Substitutions in a minibinder against a Nocardia WXG100 protein

The target was a WXG100 family type VII secretion target from Nocardia.

Target sequence: MNDNPYRVDLAELQSLIDDAKRLDAQIEARADAIRRQVDQLHVQWTGAAATAHQHFVDRWTADTAAMREALTTLQAALTRAHGNYSGAVDVNKGMWPLS

Starting binder sequence: DKKIKTLKKLAKILLKMVEAAEISDHPKVMKLAEELMEEAEKIDDSEARESLKTAIKIALKNFKEDKSNPFAWKILITQIIEAIPALAKLISQ

Structure prediction before any mutation:
Amino acid sequence: MNDNPYRVDLAELQSLIDDAKRLDAQIEARADAIRRQVDQLHVQWTGAAATAHQHFVDRWTADTAAMREALTTLQAALTRAHGNYSGAVDVNKGMWPLS
Amino acid sequence: DKKIKTLKKLAKILLKMVEAAEISDHPKVMKLAEELMEEAEKIDDSEARESLKTAIKIALKNFKEDKSNPFAWKILITQIIEAIPALAKLISQ
Repeated sequence: MNDNPYRVDLAELQSLIDDAKRLDAQIEARADAIRRQVDQLHVQWTGAAATAHQHFVDRWTADTAAMREALTTLQAALTRAHGNYSGAVDVNKGMWPLS
Repeated sequence: DKKIKTLKKLAKILLKMVEAAEISDHPKVMKLAEELMEEAEKIDDSEARESLKTAIKIALKNFKEDKSNPFAWKILITQIIEAIPALAKLISQ
């Protein structure tokens, strides 16, 4: 019998942390694949069409990077909550009754 | 413990929104944003509640005003997620 009252919540938080990592990896892989496709097609584009295409790719790349950064922020917040409710740090910080 | 359950639920909805946006299921992203607002209403801490609600409202307003933007869904989700650290900080105290 586990004595941590948050046991179920901790398992679910860990699952969400793992999901965030999985989604980030999926976004990275998709971004790499698209970047490779753009590189392969670059030689075939000229003039205004090439310029418009590059602007779209640049915008897509920047927005994708922002999403990945946001996922990292969410992951960090979930990890912090997981640590606080696990009791591992707080049990050891109970060694800080002087504090 | 209500704070950890709230963060858990918000994160679950946000991750589903990211997943839906990556496959361009925009109706699902909108439905999940509405669910996210409903969960935000349940936050007891008034500063955290209003901060998150405001982020969601602004993101939804920007999305509705610029539906021609093919990246609107990623912008929506990013803006909402940037509000989460404040909520998590309250939980970590």

All structures and outcomes described here were predicted by computer, and none was measured.

1. Ile81Val and Ile91Val shortened two side chains in binder helix 4 that lay against target Ala70 and Tyr85, respectively. The predicted effect was weaker binding than in the starting design, which remained the current lead. Val81 also touched target Thr73 and Leu74, but Val91 lost Tyr85, perhaps for lack of reach.

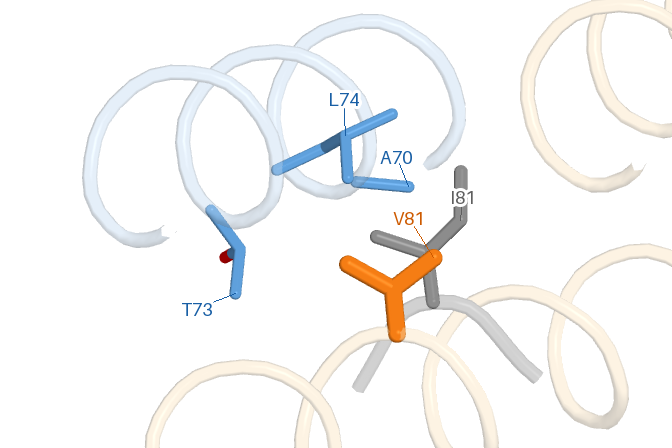
Ile81Val is shown beside target Ala70, Thr73 and Leu74, with the old side chain gray, the new one orange and target residues blue. Here and below, any dashes link polar atoms that lie close in one sampled model; only those that persist from model to model count as bonds in the text.

2. Glu19Met replaced a helix 1 residue that paired with target Arg22 and touched Leu23, while Phe71Trp enlarged a loop residue nestled against target Phe56, Arg59, Trp60 and Asp63. The pair was predicted to disfavor complex formation. Uncharged Met19 gave up the salt bridge, and Trp71 lost target Trp60; either loss could have mattered.

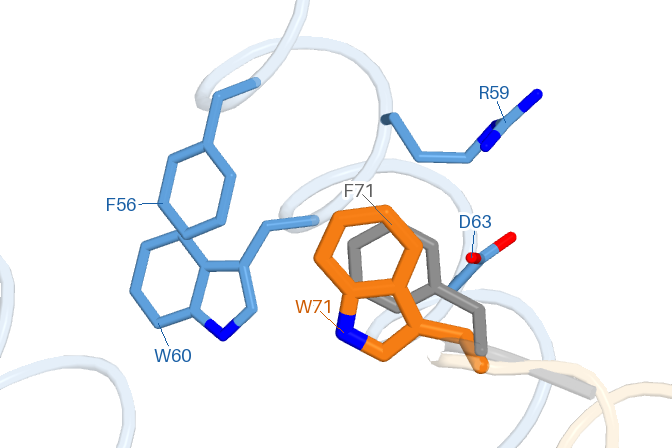
Phe71Trp is shown with target Phe56, Arg59, Trp60 and Asp63.

3. Glu19Asp shortened the partner of target Arg22, and Glu22Met removed a helix 1 acid that touched target Ile27 and paired with Arg30. For this mutant, modelled binding deteriorated. Asp19 only grazed the target, while Met22 rested against Ile27 and Arg30 with a backbone hydrogen bond to the latter. Losing both salt bridges was a plausible cause.

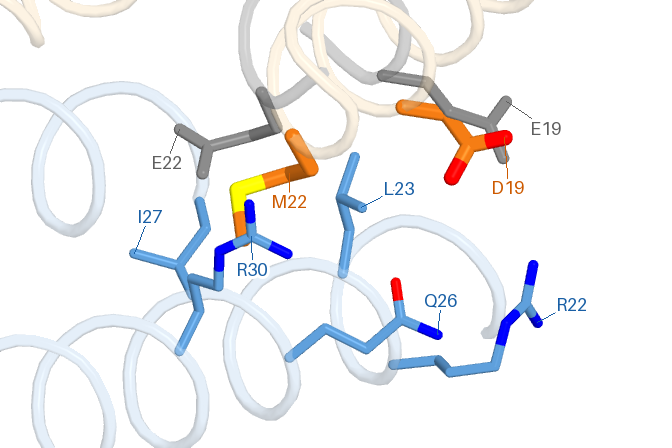
Glu22Met and Glu19Asp appear with target Arg22, Leu23, Gln26, Ile27 and Arg30.

4. Lys8Ile replaced a helix 1 lysine that formed salt bridges with target Asp9 and Glu12 and lay along Leu13 and Leu16. Leu60Ile, in helix 3, changed a residue without lasting target contact. The predicted effect was stronger binding, and this mutant became the current lead. Ile8 packed against all those target residues, and binder Lys12 now paired with target Glu12. Ile60 stayed off the interface, suggesting that the gain came from a nonpolar side chain covering the leucines.

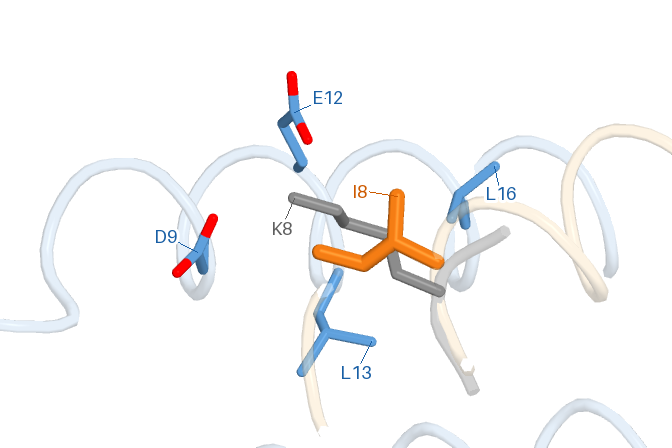
Lys8Ile is shown against target Asp9, Glu12, Leu13 and Leu16.

5. Leu7Phe enlarged a helix 1 contact with target Leu78. Lys74Met altered a helix 4 residue that touched target Asp63 and Met67 and hydrogen-bonded to Thr64. Together they were predicted to disfavor complex formation. Phe7 added target Leu13, Ala77 and Ala81, while Met74 lay against Trp60 and Asp63. Binder Ile8, Ala11 and Glu22 all lost contacts, so the ring may have crowded helix 1.

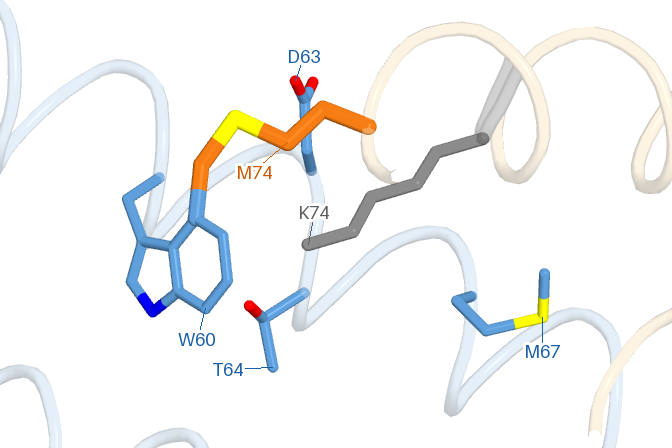
Lys74Met appears with target Trp60, Asp63, Thr64 and Met67.

6. Glu19Gln neutralized the partner of target Arg22, and Glu22Pro replaced the residue contacting target Ile27 and Arg30. Predicted binding deteriorated sharply. Gln19 kept only target Leu23, and Pro22 merely brushed Arg30. Proline lacks the backbone NH that helices rely on, so local distortion may have compounded the lost salt bridge.

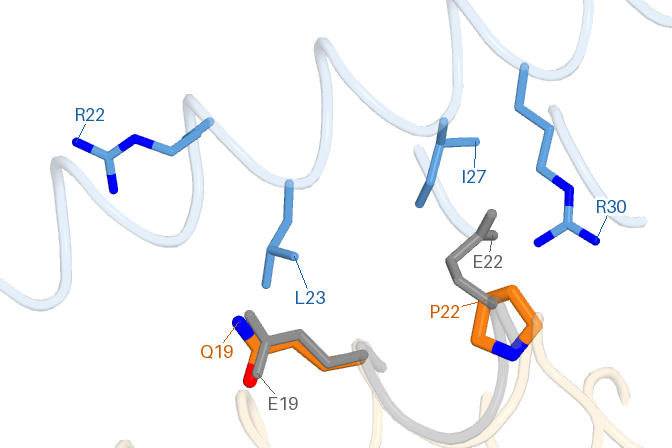
Glu22Pro and Glu19Gln are shown with target Arg22, Leu23, Ile27 and Arg30.

7. Val18Thr put a hydroxyl where helix 1 met target Leu23 and Leu71, and Lys74Ala truncated the side chain contacting target Asp63, Thr64 and Met67. The computed effect was much weaker binding. Thr18 exchanged target Leu71 for Met67, and Ala74 retained only Met67. A polar group probably suited this greasy patch poorly, though the truncation could also have contributed.

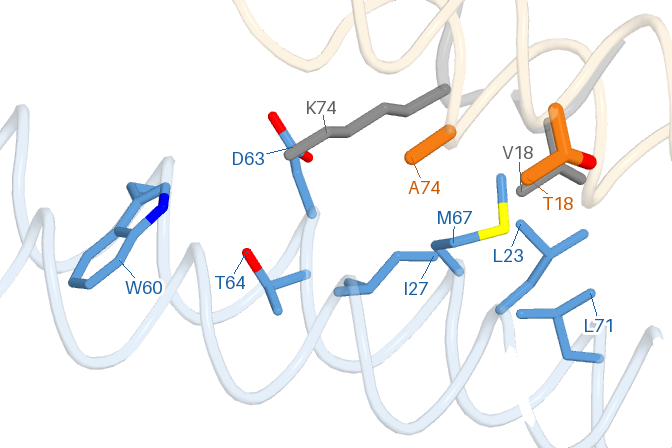
Val18Thr and Lys74Ala appear with target Leu23, Ile27, Trp60, Asp63, Thr64, Met67 and Leu71.

8. In helix 1, Lys5Arg changed a residue that packed and paired with target Asp9, and Leu14Met changed one that just reached target Leu74. The model indicated that these disfavored complex formation. Arg5 kept the salt bridge without the packing, and Met14 remained peripheral. Such small differences did not clearly explain the result.

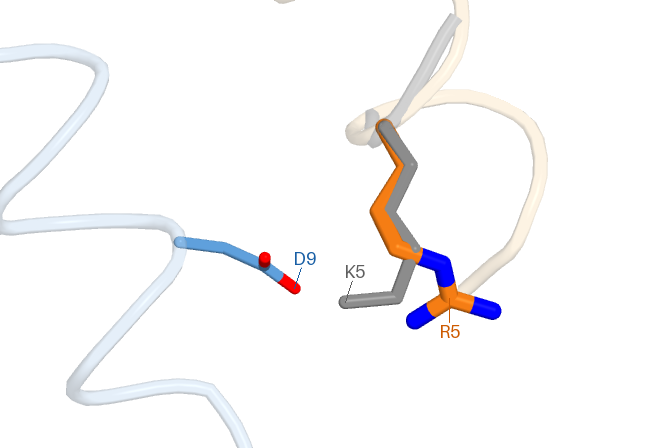
Lys5Arg is shown beside target Asp9.

9. Asp1Tyr, Leu7Phe and Glu22Asp changed the binder's contact with target Tyr6 at its N-terminus, with Leu78 early in helix 1, and with Ile27 and Arg30 farther along. Predicted binding deteriorated greatly. The mutant could not be placed reliably on the target, so its contacts offered no explanation.

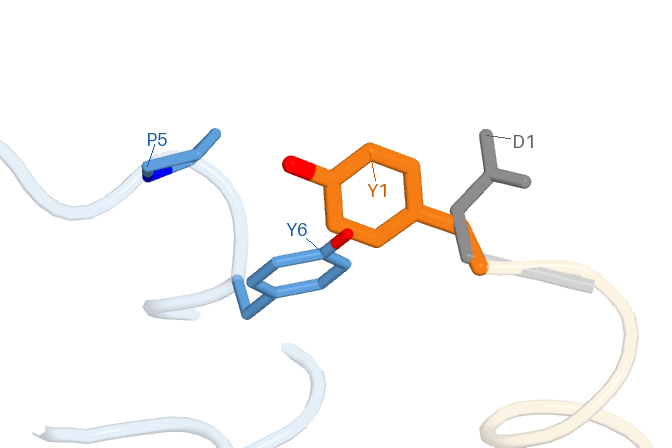
Asp1Tyr appears near target Pro5 and Tyr6, with the mutant laid onto the earlier design's pose.

10. Ile8Phe enlarged the side chain spanning target Asp9, Glu12, Leu13 and Leu16. It came with Asn69Trp in a loop and Ser92Tyr in helix 4, at positions skimming target Arg59 and Asn84. The predicted effect was far weaker binding. Phe8 kept only the leucines, and neither Trp69 nor Tyr92 found a firm partner. Binder Ile4 lost target Asp9 and Leu13, suggesting that the nearby ring was too bulky.

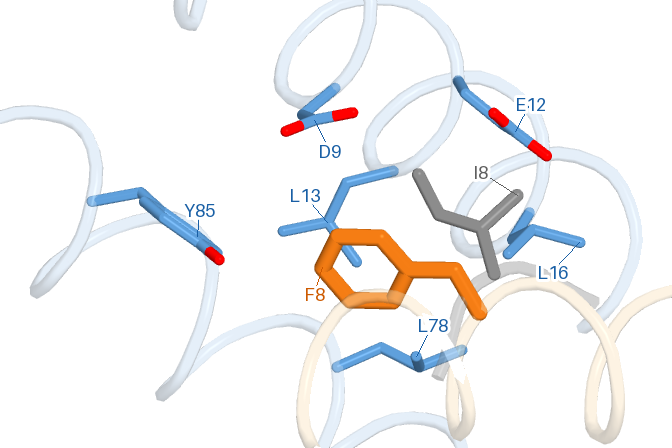
Ile8Phe is shown with target Asp9, Glu12, Leu13, Leu16, Leu78 and Tyr85.

11. Val18Tyr placed a large ring at the contact with target Leu23 and Leu71, while Lys74Val shortened the residue beside target Asp63, Thr64 and Met67. In the model, this strongly disfavored complex formation. The binder shifted, Tyr18 met target Ile27 and Met67, and Val74 lost steady contact. Binder Leu15, Glu19 and Glu22 also lost packing, as though tyrosine had outgrown the space.

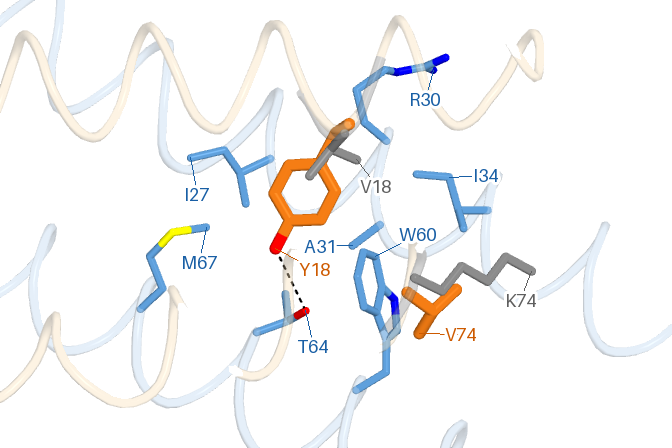
Val18Tyr and Lys74Val appear with target Ile27, Arg30, Ala31, Ile34, Trp60, Thr64 and Met67, with the old binder laid onto the new pose.

12. Lys5Phe removed the charge facing target Asp9, and Ile23Phe enlarged a helix 1 residue that grazed target Arg30. For this mutant, computed binding deteriorated. Phe5 touched target Pro5 instead, and Phe23 held no contact. The new packing apparently did not replace what lysine had provided.

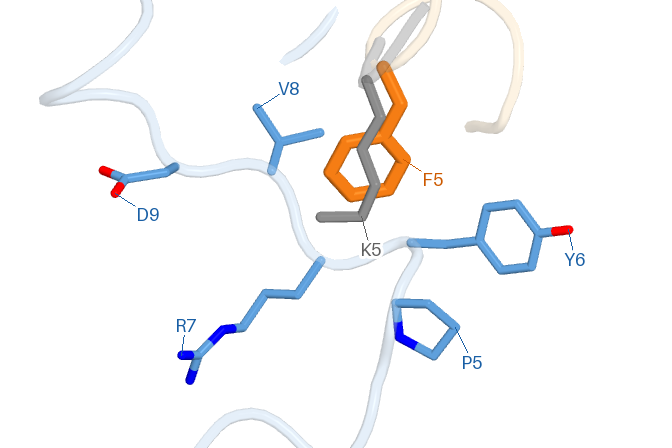
Lys5Phe is shown beside target Pro5, Tyr6, Arg7, Val8 and Asp9.

13. Glu22Leu made the contact with target Ile27 and Arg30 nonpolar, and Ile81Val trimmed a side chain now resting on target Ala70 and Leu74. The predicted effect was weaker binding. Leu22 retained both partners, but Val81 lost Leu74 and binder Thr78 lost Ala70. Thinner packing or the missing charge near Arg30 may have been responsible.

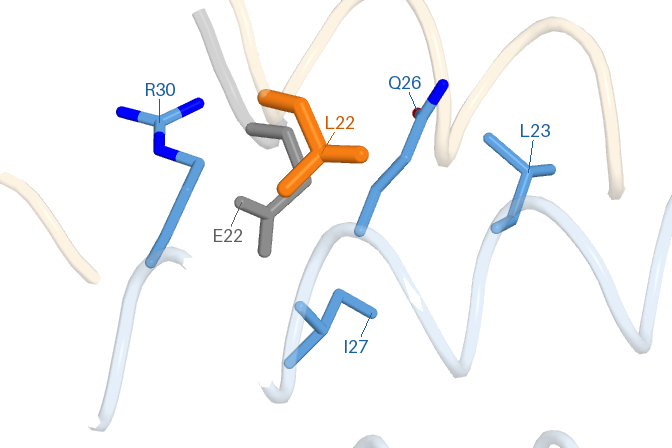
Glu22Leu appears with target Leu23, Gln26, Ile27 and Arg30.

14. Leu14Ile and Ile84Val altered residues near target Leu74, the first touching it lightly and the second packing against it from helix 4. They were predicted to leave complex formation essentially unaffected, and the current lead stood. Both kept their contacts, although binder Ile81 lost Leu74. These positions seemed to tolerate modest nonpolar changes.

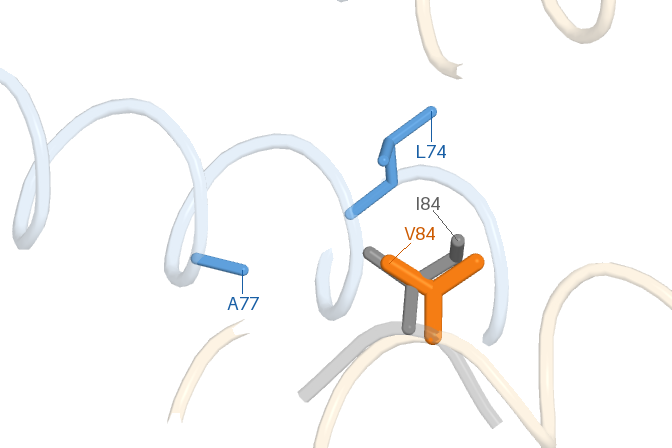
Ile84Val is shown with target Leu74 and Ala77.

15. Ile23Leu changed the residue brushing target Arg30, and Ile81Ala cut back the one on target Ala70 and Leu74. Modelled binding deteriorated. Leu23 made no lasting contact, Ala81 kept only Ala70, and binder Leu7 and Ala11 lost target Leu78. Together with the Val81 mutants, this suggested that isoleucine filled the site better than smaller residues.

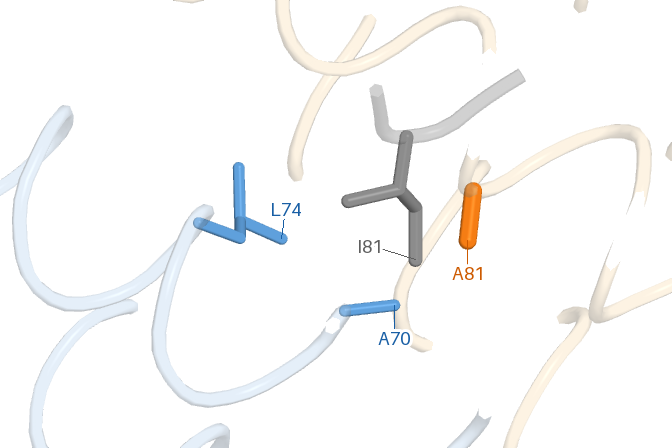
Ile81Ala appears beside target Ala70 and Leu74.

16. Asp1Ser changed the contact with target Tyr6, and Leu15Phe enlarged a central helix 1 residue set among target Leu16, Ala20, Leu23 and Leu74. The predicted effect was much weaker binding. Ser1 only skimmed the surface, while Phe15 lost target Leu23 but added Asp19, Leu71 and Leu78. Binder Ile81 lost Leu74, so the ring's wider reach may have reflected crowding.

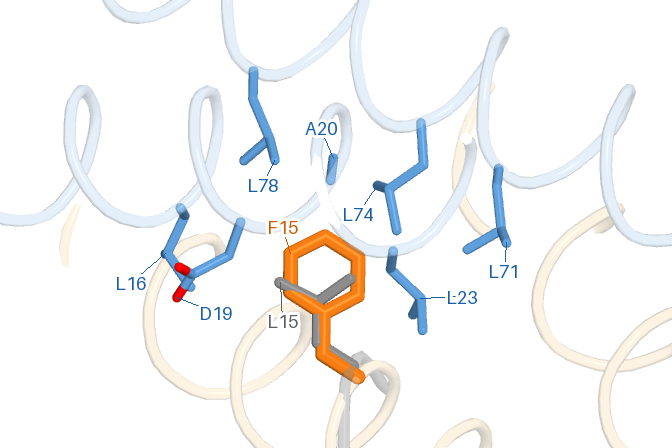
Leu15Phe is shown among target Leu16, Asp19, Ala20, Leu23, Leu71, Leu74 and Leu78.

17. Lys12Arg changed a helix 1 residue that paired with target Glu12 and touched Leu16. In helix 4, Ala88Val enlarged a contact with target Ala77, and Lys89Asp reversed the charge of a residue with no steady partner. The combination was predicted to favor complex formation and became the current lead. Arg12 kept only Leu16, but Val88 added target Ala81 and Asp89 formed a salt bridge with target Arg80. Backbone hydrogen bonds also linked binder Pro85 and Ile91 to target Arg80 and Tyr85. Better anchoring of helix 4 was a plausible reason, although no substitution was tested alone.

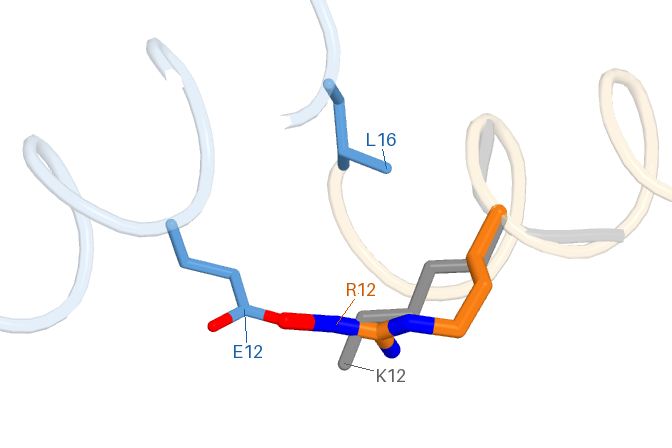
Lys12Arg appears with target Glu12 and Leu16.

18. Lys5Arg, Lys74Glu and Ile84Arg changed the residues contacting target Asp9, Met67 and Leu74, respectively. For this mutant, predicted binding deteriorated severely. Arg5 kept its salt bridge and Glu74 stayed on Met67, but Arg84 left Leu74 and hardly reached target Thr73. A charge at that nonpolar site, or an acid near target Asp63, could have been costly.

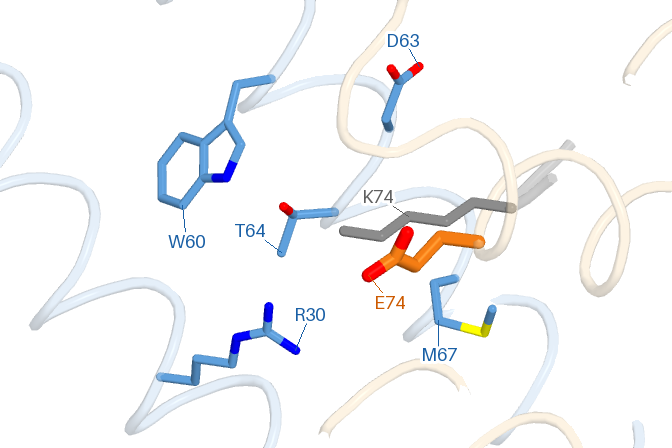
Lys74Glu is shown with target Arg30, Trp60, Asp63, Thr64 and Met67.

19. In helix 4, Lys74Ile replaced the residue on target Met67, and Ile75Thr replaced one grazing target Asp63. Predicted binding was neither appreciably stronger nor weaker, so the current lead was retained. Ile74 packed against both target residues, while Thr75 made no steady contact. In this background, position 74 apparently did not require a positive charge.

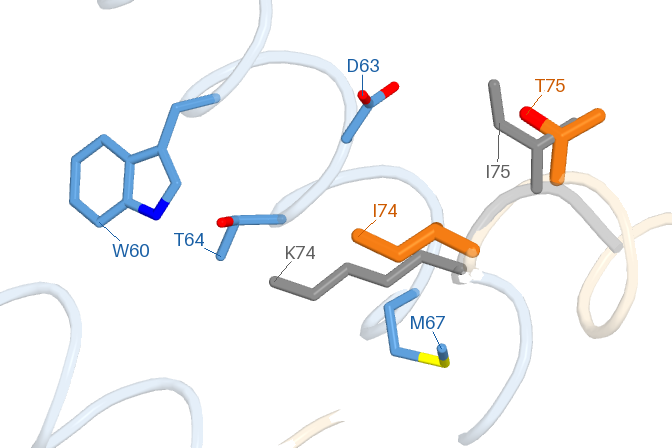
Lys74Ile and Ile75Thr appear with target Trp60, Asp63, Thr64 and Met67.

The best design was mutant 17, which carried Lys8Ile, Leu60Ile, Lys12Arg, Ala88Val and Lys89Asp. Its interface was modelled with confidence, and its predicted binding was far better than that of the starting design.

Final binder sequence: DKKIKTLIKLARILLKMVEAAEISDHPKVMKLAEELMEEAEKIDDSEARESLKTAIKIAIKNFKEDKSNPFAWKILITQIIEAIPALVDLISQ

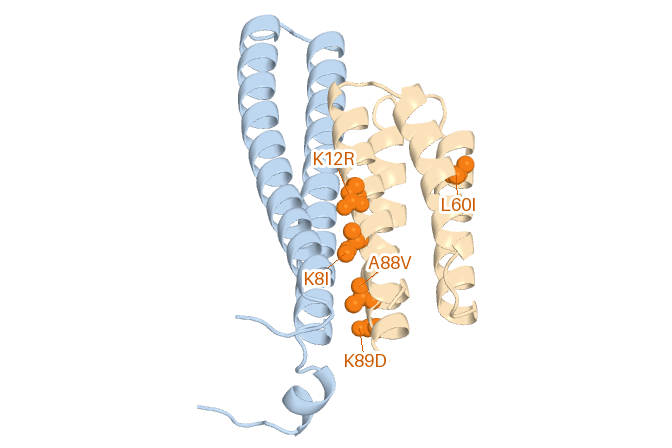
The final complex is shown with the target pale blue, the binder pale orange and side chains that differ from the start as orange spheres.

The predictions favored moderately sized nonpolar side chains along the target's leucine-rich face. In binder helix 1, Ile4 and Ile8 covered target Leu13, Leu7 met target Leu78, and Leu15 and Val18 covered target Leu23 and its neighbors. In helix 4, Ile81 and Ile84 met target Leu74, with valine tolerated at 84, and Val88 filled the space over target Ala77 and Ala81. Binder Phe71 lay against target Phe56 and Trp60, and position 74 accepted lysine or isoleucine beside target Met67.

Around this core, the predictions favored complementary charges: binder Lys5 by target Asp9, Glu22 by target Arg30 and Asp89 by target Arg80. They also favored keeping Glu19, although its salt bridge to target Arg22 was absent from the final model.

They argued against aromatic rings at binder positions 7, 8, 15 and 18, polar or charged residues at 18 and 84, proline at 22, and shrinking 81. Because every mutant combined substitutions, these preferences remained inferences about individual positions.